Scientist: The target is a nuclear transport factor 2 family protein from Pseudoalteromonas, possibly a single domain of it: MTEQERGASQVVDKLILAYNDRNIEAFLDLYAEDVAFYMYPQTLMFTGKKKLIERYGLMFKKTKCLKSTSLKRIIHGNIVIDHESSQVCFNDAGKVDKYSEFVTSYQIDDGKIRKVVFFK

The starting binder is this nanobody: QVQLVESGGGLVQPGRSLRLSCAASGYILRAFEVAWYRQAPGKQRELVASIFFFGFTDYADSVKGRFTISRDNGKNTVYLQMNSLKPEDTAVYYCNVDDKKYWGQGTQVTVSS

Predicted structure:
Amino acid sequence: MTEQERGASQVVDKLILAYNDRNIEAFLDLYAEDVAFYMYPQTLMFTGKKKLIERYGLMFKKTKCLKSTSLKRIIHGNIVIDHESSQVCFNDAGKVDKYSEFVTSYQIDDGKIRKVVFFK
Amino acid sequence: QVQLVESGGGLVQPGRSLRLSCAASGYILRAFEVAWYRQAPGKQRELVASIFFFGFTDYADSVKGRFTISRDNGKNTVYLQMNSLKPEDTAVYYCNVDDKKYWGQGTQVTVSS
Repeated sequence: MTEQERGASQVVDKLILAYNDRNIEAFLDLYAEDVAFYMYPQTLMFTGKKKLIERYGLMFKKTKCLKSTSLKRIIHGNIVIDHESSQVCFNDAGKVDKYSEFVTSYQIDDGKIRKVVFFK
Repeated sequence: QVQLVESGGGLVQPGRSLRLSCAASGYILRAFEVAWYRQAPGKQRELVASIFFFGFTDYADSVKGRFTISRDNGKNTVYLQMNSLKPEDTAVYYCNVDDKKYWGQGTQVTVSS
């Protein structure tokens, strides 16, 4: 694993930690200003940190728990592909209301996430 | 281009149920907040129910316990199940996506004897 690949993997590790802590400042700091989010194969969802703040700021405020876990990871150059499970609590931190699994790819440029693609 | 189509409205007696549908093309509903609004003649449009990308739902006090918002991601469709309908629920119901950005044309719900 190259130093670039190790660095890219560490950015995604920090992202999961910030998400699980619902730490909006640490979470946002991991993204480039011009970050773009896509739904596979190429449907643009949104661009820029303003939309990111609106979306995840609300989520972090409205939830009582978030728990994302990396199940498997592929790292190649500046690309990280993560198979994740996720648990969300709406009303009680001890009661999971939503379970999901998904695959996400991340493009890491200069230590920041610049592109995200969600897979079903 | 984004298109939202509401359906399922009609005339019903008090105490009955209706299910409204909002089907989308050109936009992935599960990725965004989707909401139902309603507007009675001479009144301001009011929020009825919301469903967020992470699954959280929220309701106006006047409909809590009677209405349920839900989403079918496979059909790219959001529903509003309206139970125990009252004459006060009479309005045009609008589907809204992305915090007032995109609107459908509306579907009429009339609750009367």

How does it sit on the target?

Colleague: Every structure and binding effect here is computed, and none is measured. Numbering runs sequentially along each chain, without an antibody scheme. In the binder's CDR1 loop, I28 and R30 rest on target M39, F32 lies against target M45, and the A31 backbone hydrogen-bonds to target R55. CDR2 presents a cluster of phenylalanines: F52 meets target L58, F53 covers target R55, Y56 and M59, F54 touches target M59, K62, T63 and F90, and F56 leans on target K62 and F90.

Scientist: What does F54W+G55E+F56Y do in the binder's CDR2?

Colleague: This mutant ranks higher and becomes the parent sequence. W54 keeps the phenylalanine's contacts and also reaches target L58. Where glycine only grazed the surface, E55 forms a salt bridge with target K98. Y56 stays on target K62 and F90. The larger ring and the charge pair are both plausible gains, but this mutant cannot separate them.

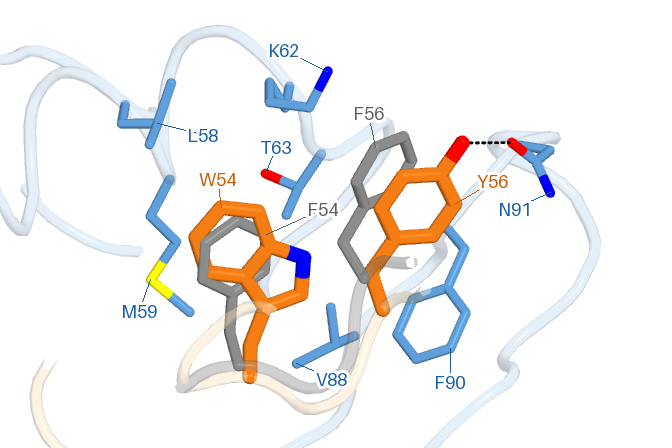
F54W and F56Y beside target L58, M59, K62 and F90, with old side chains gray, new ones orange and target residues blue. These views use one predicted model apiece and draw its polar contacts as dashes; some don't hold up in repeat predictions, and the text doesn't count them.

Scientist: And A31Y+F52S+Y56M on that parent sequence?

Colleague: It ranks far lower, and the binder cannot be placed reliably. The mutations add bulk beside target R55 and remove rings that lay on target L58, K62 and F90. Either crowding or lost packing could be responsible.

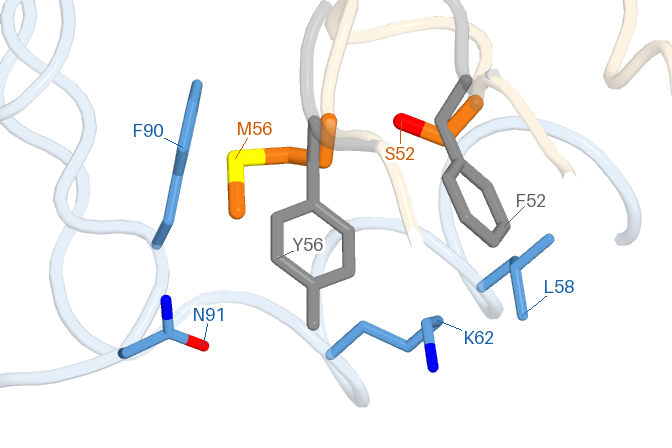
Y56M and F52S overlaid on the parent's pose, near target L58, K62 and F90.

Scientist: What about W54F alone?

Colleague: That reversal is predicted to impair binding. Phenylalanine touches the same target residues, so tryptophan's broader ring probably covers them more fully. Elsewhere, binder F52 leaves target K62, and binder D98 loses a salt bridge with target K51.

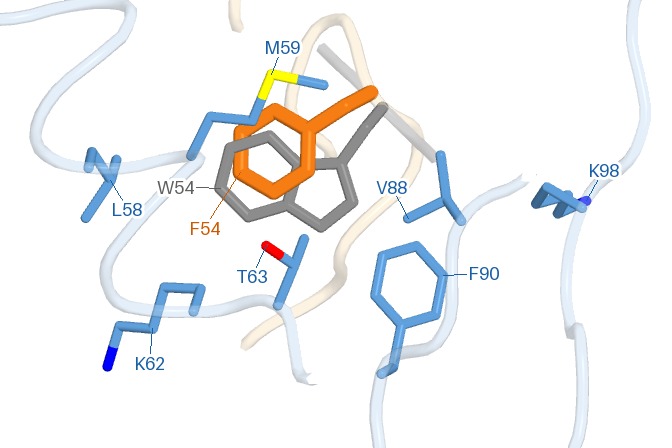
W54F among target L58, M59, K62, T63 and F90.

Scientist: How does W54F+E55D+Y56K fare?

Colleague: It ranks worse. The binder shifts, with F54 now reaching target L66 and V88. The shorter D55 only brushes target K98, losing the salt bridge, and K56 keeps target F90 but leaves K62, perhaps because the lysines repel.

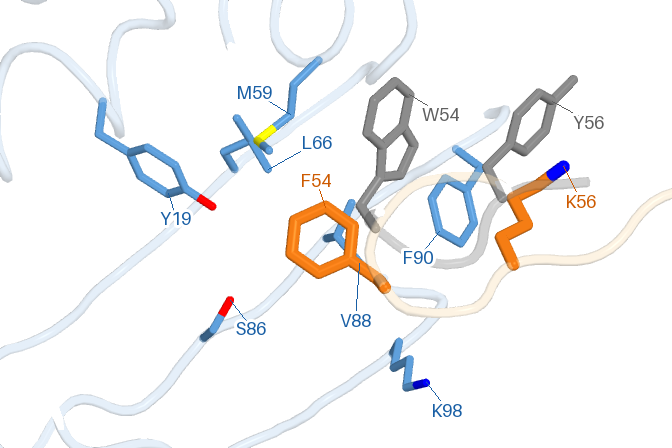
W54F and Y56K with target M59, L66, V88, F90 and K98.

Scientist: And Y56L by itself?

Colleague: It is expected to reduce affinity. Leucine still meets target K62 and F90, though binder R30 comes off target M39. A flat ring may suit the lysine chain and neighbouring phenyl ring better than a branched side chain does.

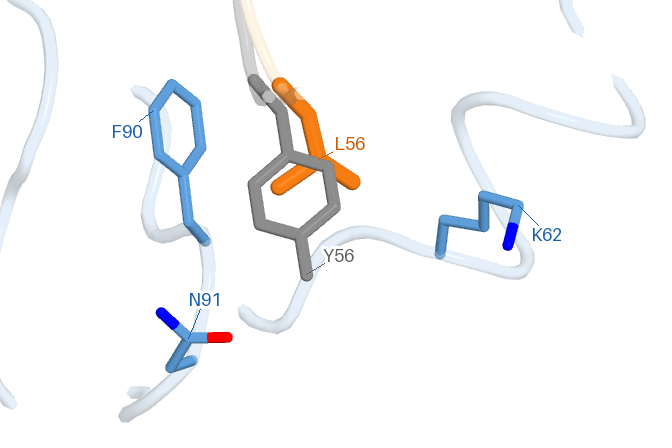
Y56L next to target K62, F90 and N91.

Scientist: What happens with A31D+F52Y+Y56L?

Colleague: The rank hardly moves, so the parent sequence stays. In CDR1, D31 keeps the backbone hydrogen bond and adds salt bridges to target R55 and K120. Y52 preserves the phenylalanine's contacts, while L56 loses target K62, which now pairs with binder D58. The new charge pairs may offset the cost of Y56L.

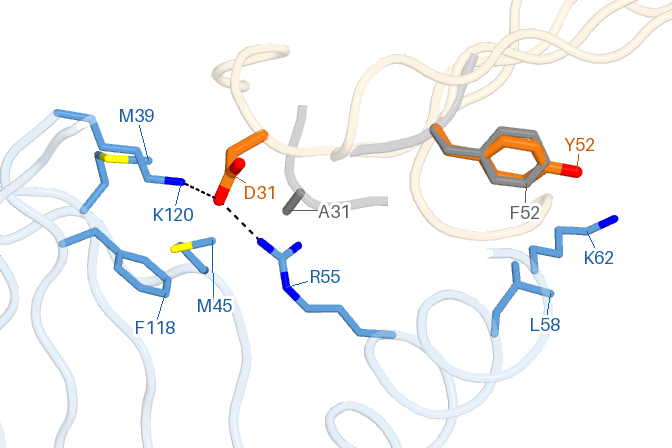
A31D and F52Y with target M39, R55, L58, K62 and K120.

Scientist: What of F52Y+F53K?

Colleague: This mutant ranks much worse, with no dependable binding arrangement. F53 lay across target R55, Y56 and M59. Lysine removes that ring and brings a positive charge toward the arginine, a likely source of trouble, although the mutation is not isolated here.

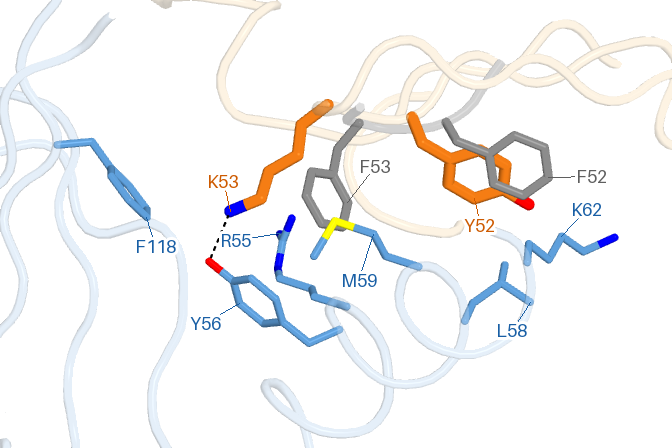
F53K and F52Y near target R55, Y56, L58 and M59.

Scientist: How about I28D+W54F+Y56F?

Colleague: It ranks lower. In CDR1, I28 rested on target T43 and M45, whereas aspartate only skims the surface. F54 retains just target M59, and binder E55 loses its salt bridge to target K98. F56 keeps the tyrosine's contacts. Thinner packing in both loops could explain the drop.

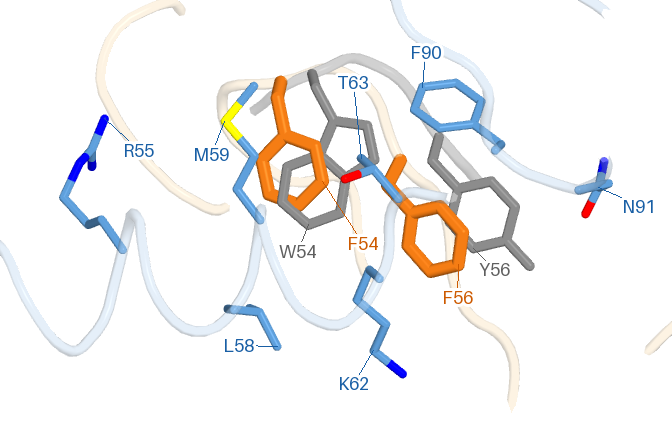
W54F and Y56F beside target L58, M59, K62 and F90.

Scientist: What does the single mutation F53L do?

Colleague: It is predicted to impair binding severely. Leucine touches target R55 but no longer reaches target Y56 or M59. The binder's A31 hydrogen bond also goes, and its F52 and W54 both leave target K62. Being hydrophobic is evidently not enough at this position.

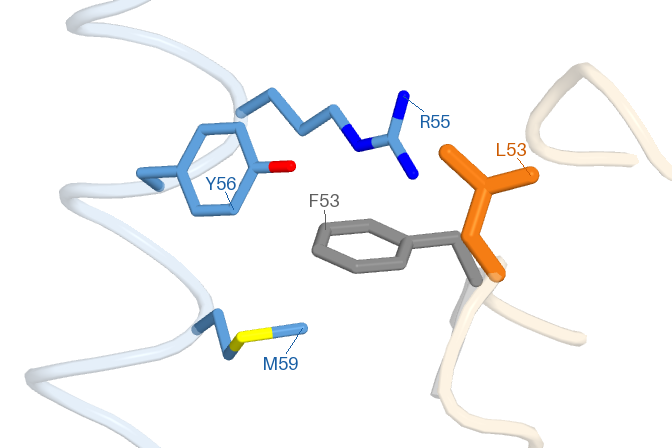
F53L with target R55, Y56 and M59.

Scientist: And next door, F52V?

Colleague: Affinity is expected to fall. The ring lay on target L58 and K62, while valine makes no lasting contact. The binder moves, and its W54 loses target F90, suggesting that valine is too short to support this part of the loop.

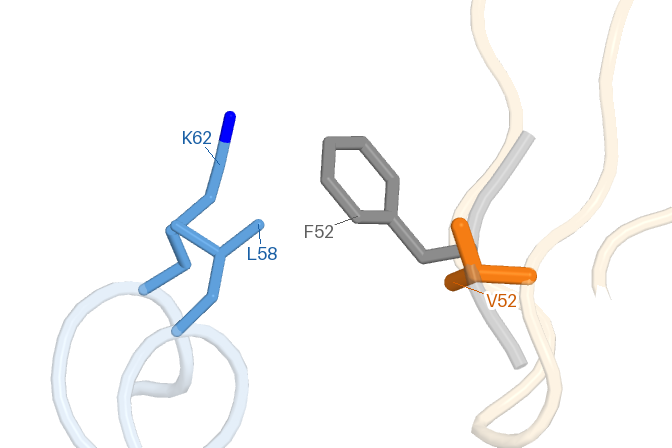
F52V near target L58 and K62.

Scientist: What about V34T in CDR1?

Colleague: It ranks better and is carried into the parent sequence. Neither valine nor the similarly shaped, more polar threonine makes steady contact with the target, so the contacts do not explain the gain.

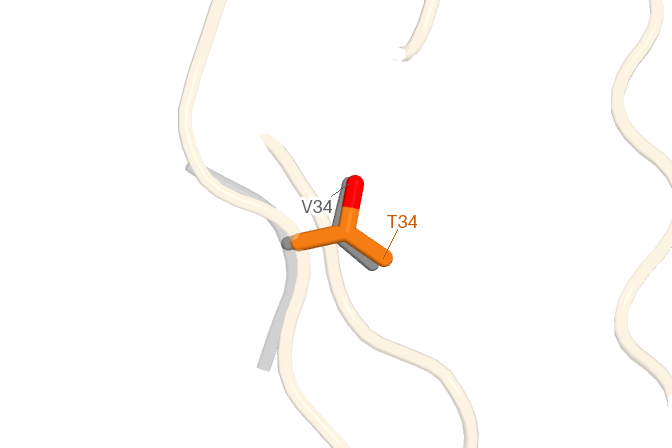
V34T, with no target residue near enough to be drawn.

Scientist: With T34 in place, how does W54F+E55G do?

Colleague: It ranks lower. F54 keeps the tryptophan's neighbours and adds a backbone hydrogen bond to target K98, but glycine gives up the salt bridge to that lysine. Binder F32, which in this parent sequence rests on target F46, K51 and R55, moves to M45. The smaller ring and the missing charge may both contribute.

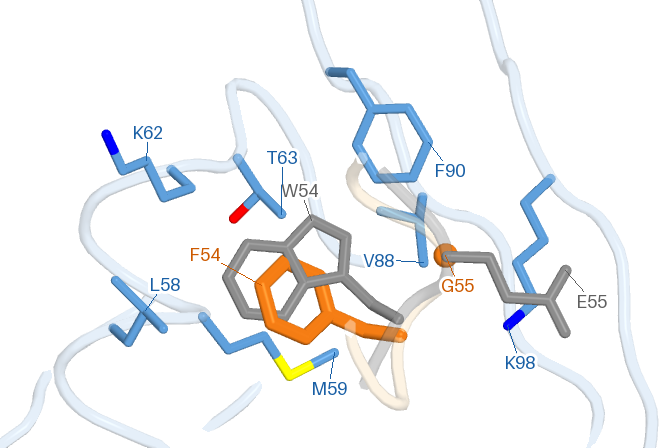
W54F and E55G among target L58, M59, F90 and K98.

Scientist: And W54F+Y56F?

Colleague: A large loss of affinity is predicted. Binder position 54 loses target F90, while F56 touches target K62 as well as the F90 that tyrosine meets in this parent sequence. Binder F32 again moves to target M45. These modest changes do not fully account for so large a drop.

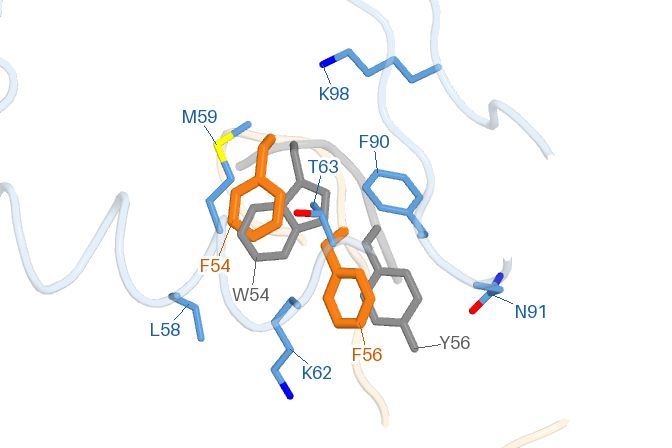
W54F and Y56F with target M59, K62, T63 and F90.

Scientist: What if the pair is I28D+Y56F?

Colleague: That ranks worse. Isoleucine's packing on target M39 and T43 dwindles to a glancing contact with M39, plausibly because a charged group suits a methionine surface poorly. F56 lies on target K62 and F90, and binder F32 makes the same move as before. Neither mutation can be blamed alone.

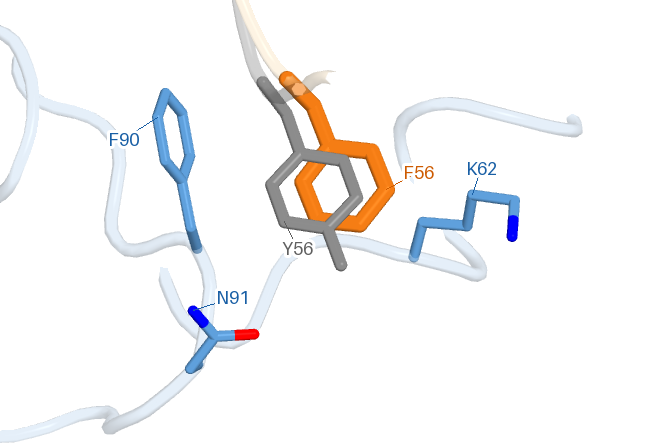
Y56F beside target K62, F90 and N91.

Scientist: How does F32Y+F53V+E55K compare?

Colleague: It ranks far lower, and no trustworthy pose emerges. Valine removes the ring lying on target R55, Y56 and M59, and K55 puts a like charge where glutamate paired with target K98. Both look costly, while the effect of the added hydroxyl at binder position 32 is unclear.

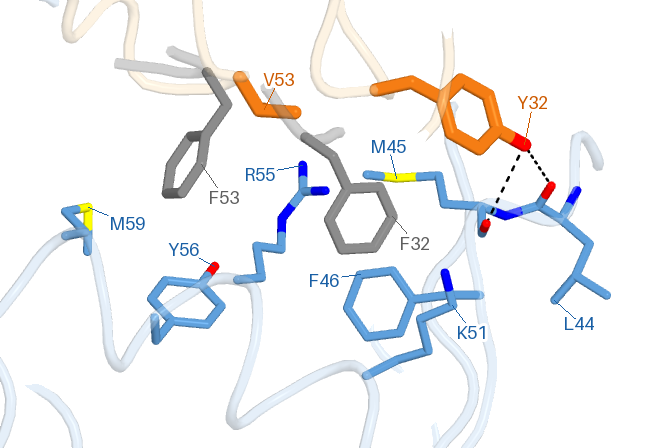
F32Y and F53V near target F46, K51, R55, Y56 and M59.

Scientist: And R30Y+F32Q, both in CDR1?

Colleague: Predicted binding is essentially unchanged, and the mutations are not kept. Y30 holds target M39 as arginine did, adds F118 and K120, and makes a backbone hydrogen bond to target R55. Q32 loses the ring's packing and merely grazes target K51 and E54. The gain and loss may cancel.

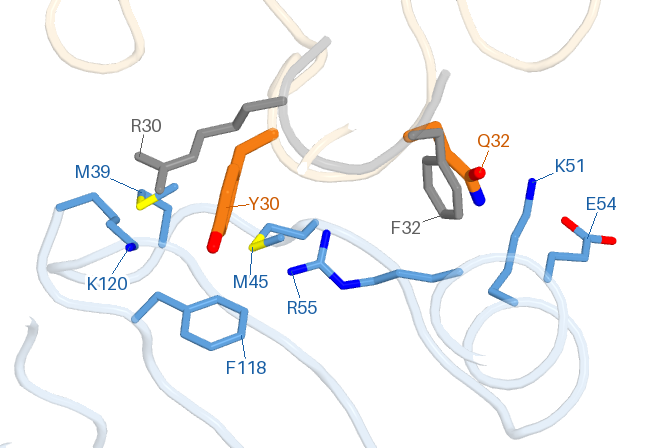
R30Y and F32Q with target M39, K51, E54, R55, F118 and K120.

Scientist: What does F52Y+F53D do?

Colleague: It is predicted to improve binding and becomes the parent sequence. D53 trades the ring's packing for a salt bridge with target R55, and Y52 keeps target L58 but leaves K62. The pose shifts: binder A31 gives up its hydrogen bond and settles on target M39, and binder F32 moves to target T43 and M45. Since F52Y+F53K fared so badly on an earlier parent, charge at position 53 probably matters. Aspartate seems to offer something in exchange for the ring, which leucine did not.

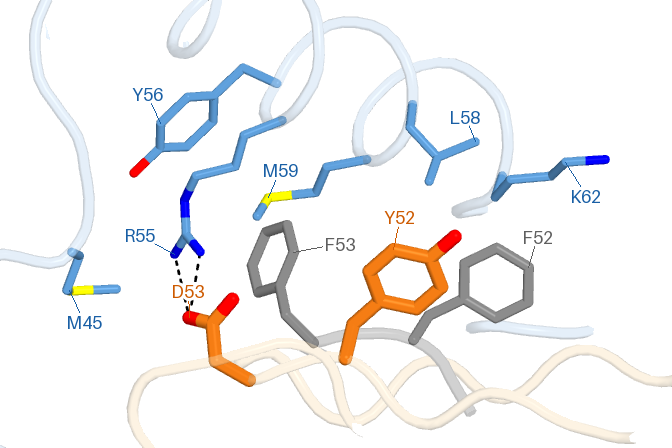
F53D and F52Y beside target R55, Y56, L58 and M59.

Scientist: What about reversing one of those, with Y52F?

Colleague: It ranks about level, so Y52 stays. Either ring rests on target L58. The hydroxyl appears dispensable, which points to F53D as the source of the preceding gain.

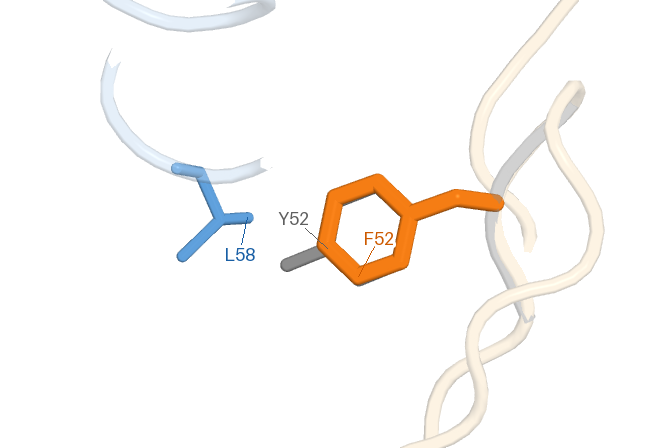
Y52F against target L58.

Scientist: And Y52R?

Colleague: It also leaves the rank much the same and is not carried forward. Arginine only brushes target E54 and L58, where tyrosine lay firmly on L58. Packing here may matter less with binder D53 present, or arginine's length and charge may compensate as valine could not.

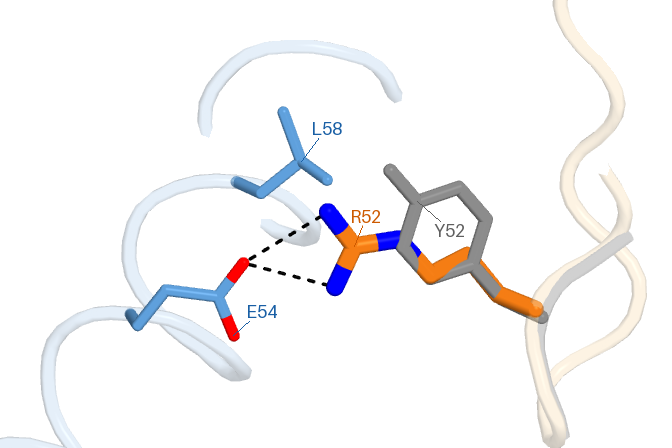
Y52R near target E54 and L58.

Scientist: Which design is best overall?

Colleague: The one carrying V34T+F52Y+F53D+F54W+G55E+F56Y, which ranks far above the start and has a confidently predicted interface. Its sequence is: QVQLVESGGGLVQPGRSLRLSCAASGYILRAFETAWYRQAPGKQRELVASIYDWEYTDYADSVKGRFTISRDNGKNTVYLQMNSLKPEDTAVYYCNVDDKKYWGQGTQVTVSS

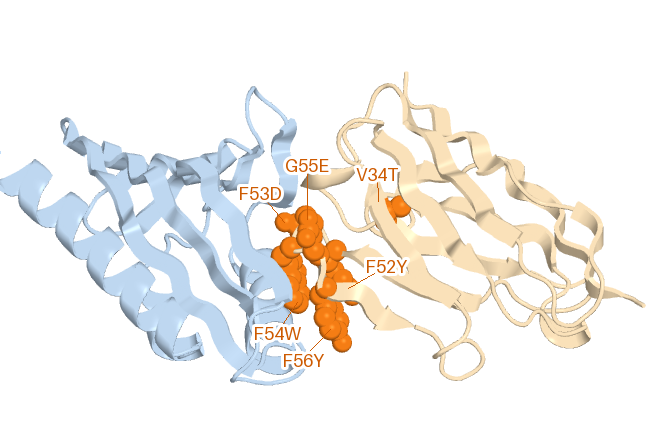
The whole final complex, with the target pale blue, the binder pale orange and side chains that differ from the start as orange spheres.

Scientist: So what does this target want from a binder?

Colleague: The predictions favor a CDR2 that alternates aromatic and acidic side chains. Binder D53 pairs with target R55, and binder E55 with target K98. Between them, tryptophan at 54 covers target L58, M59 and F90, and every mutant returning it to phenylalanine ranks lower. Tyrosine at 56 suits target K62 and F90 better than leucine does. Binder position 52 is more forgiving, accepting tyrosine, phenylalanine or arginine alongside D53. In CDR1, the favored design lays hydrophobic I28, A31 and F32 over the target strand from M39 to M45, and threonine is preferred at 34 for reasons the contacts do not reveal.

On the binder, the predictions argue against valine at 52 and leucine at 53. Less directly, because these come only in combinations, they also disfavor aspartate at 28, valine at 53, and lysine at 53 or 55, where it would face the target's own positive charges.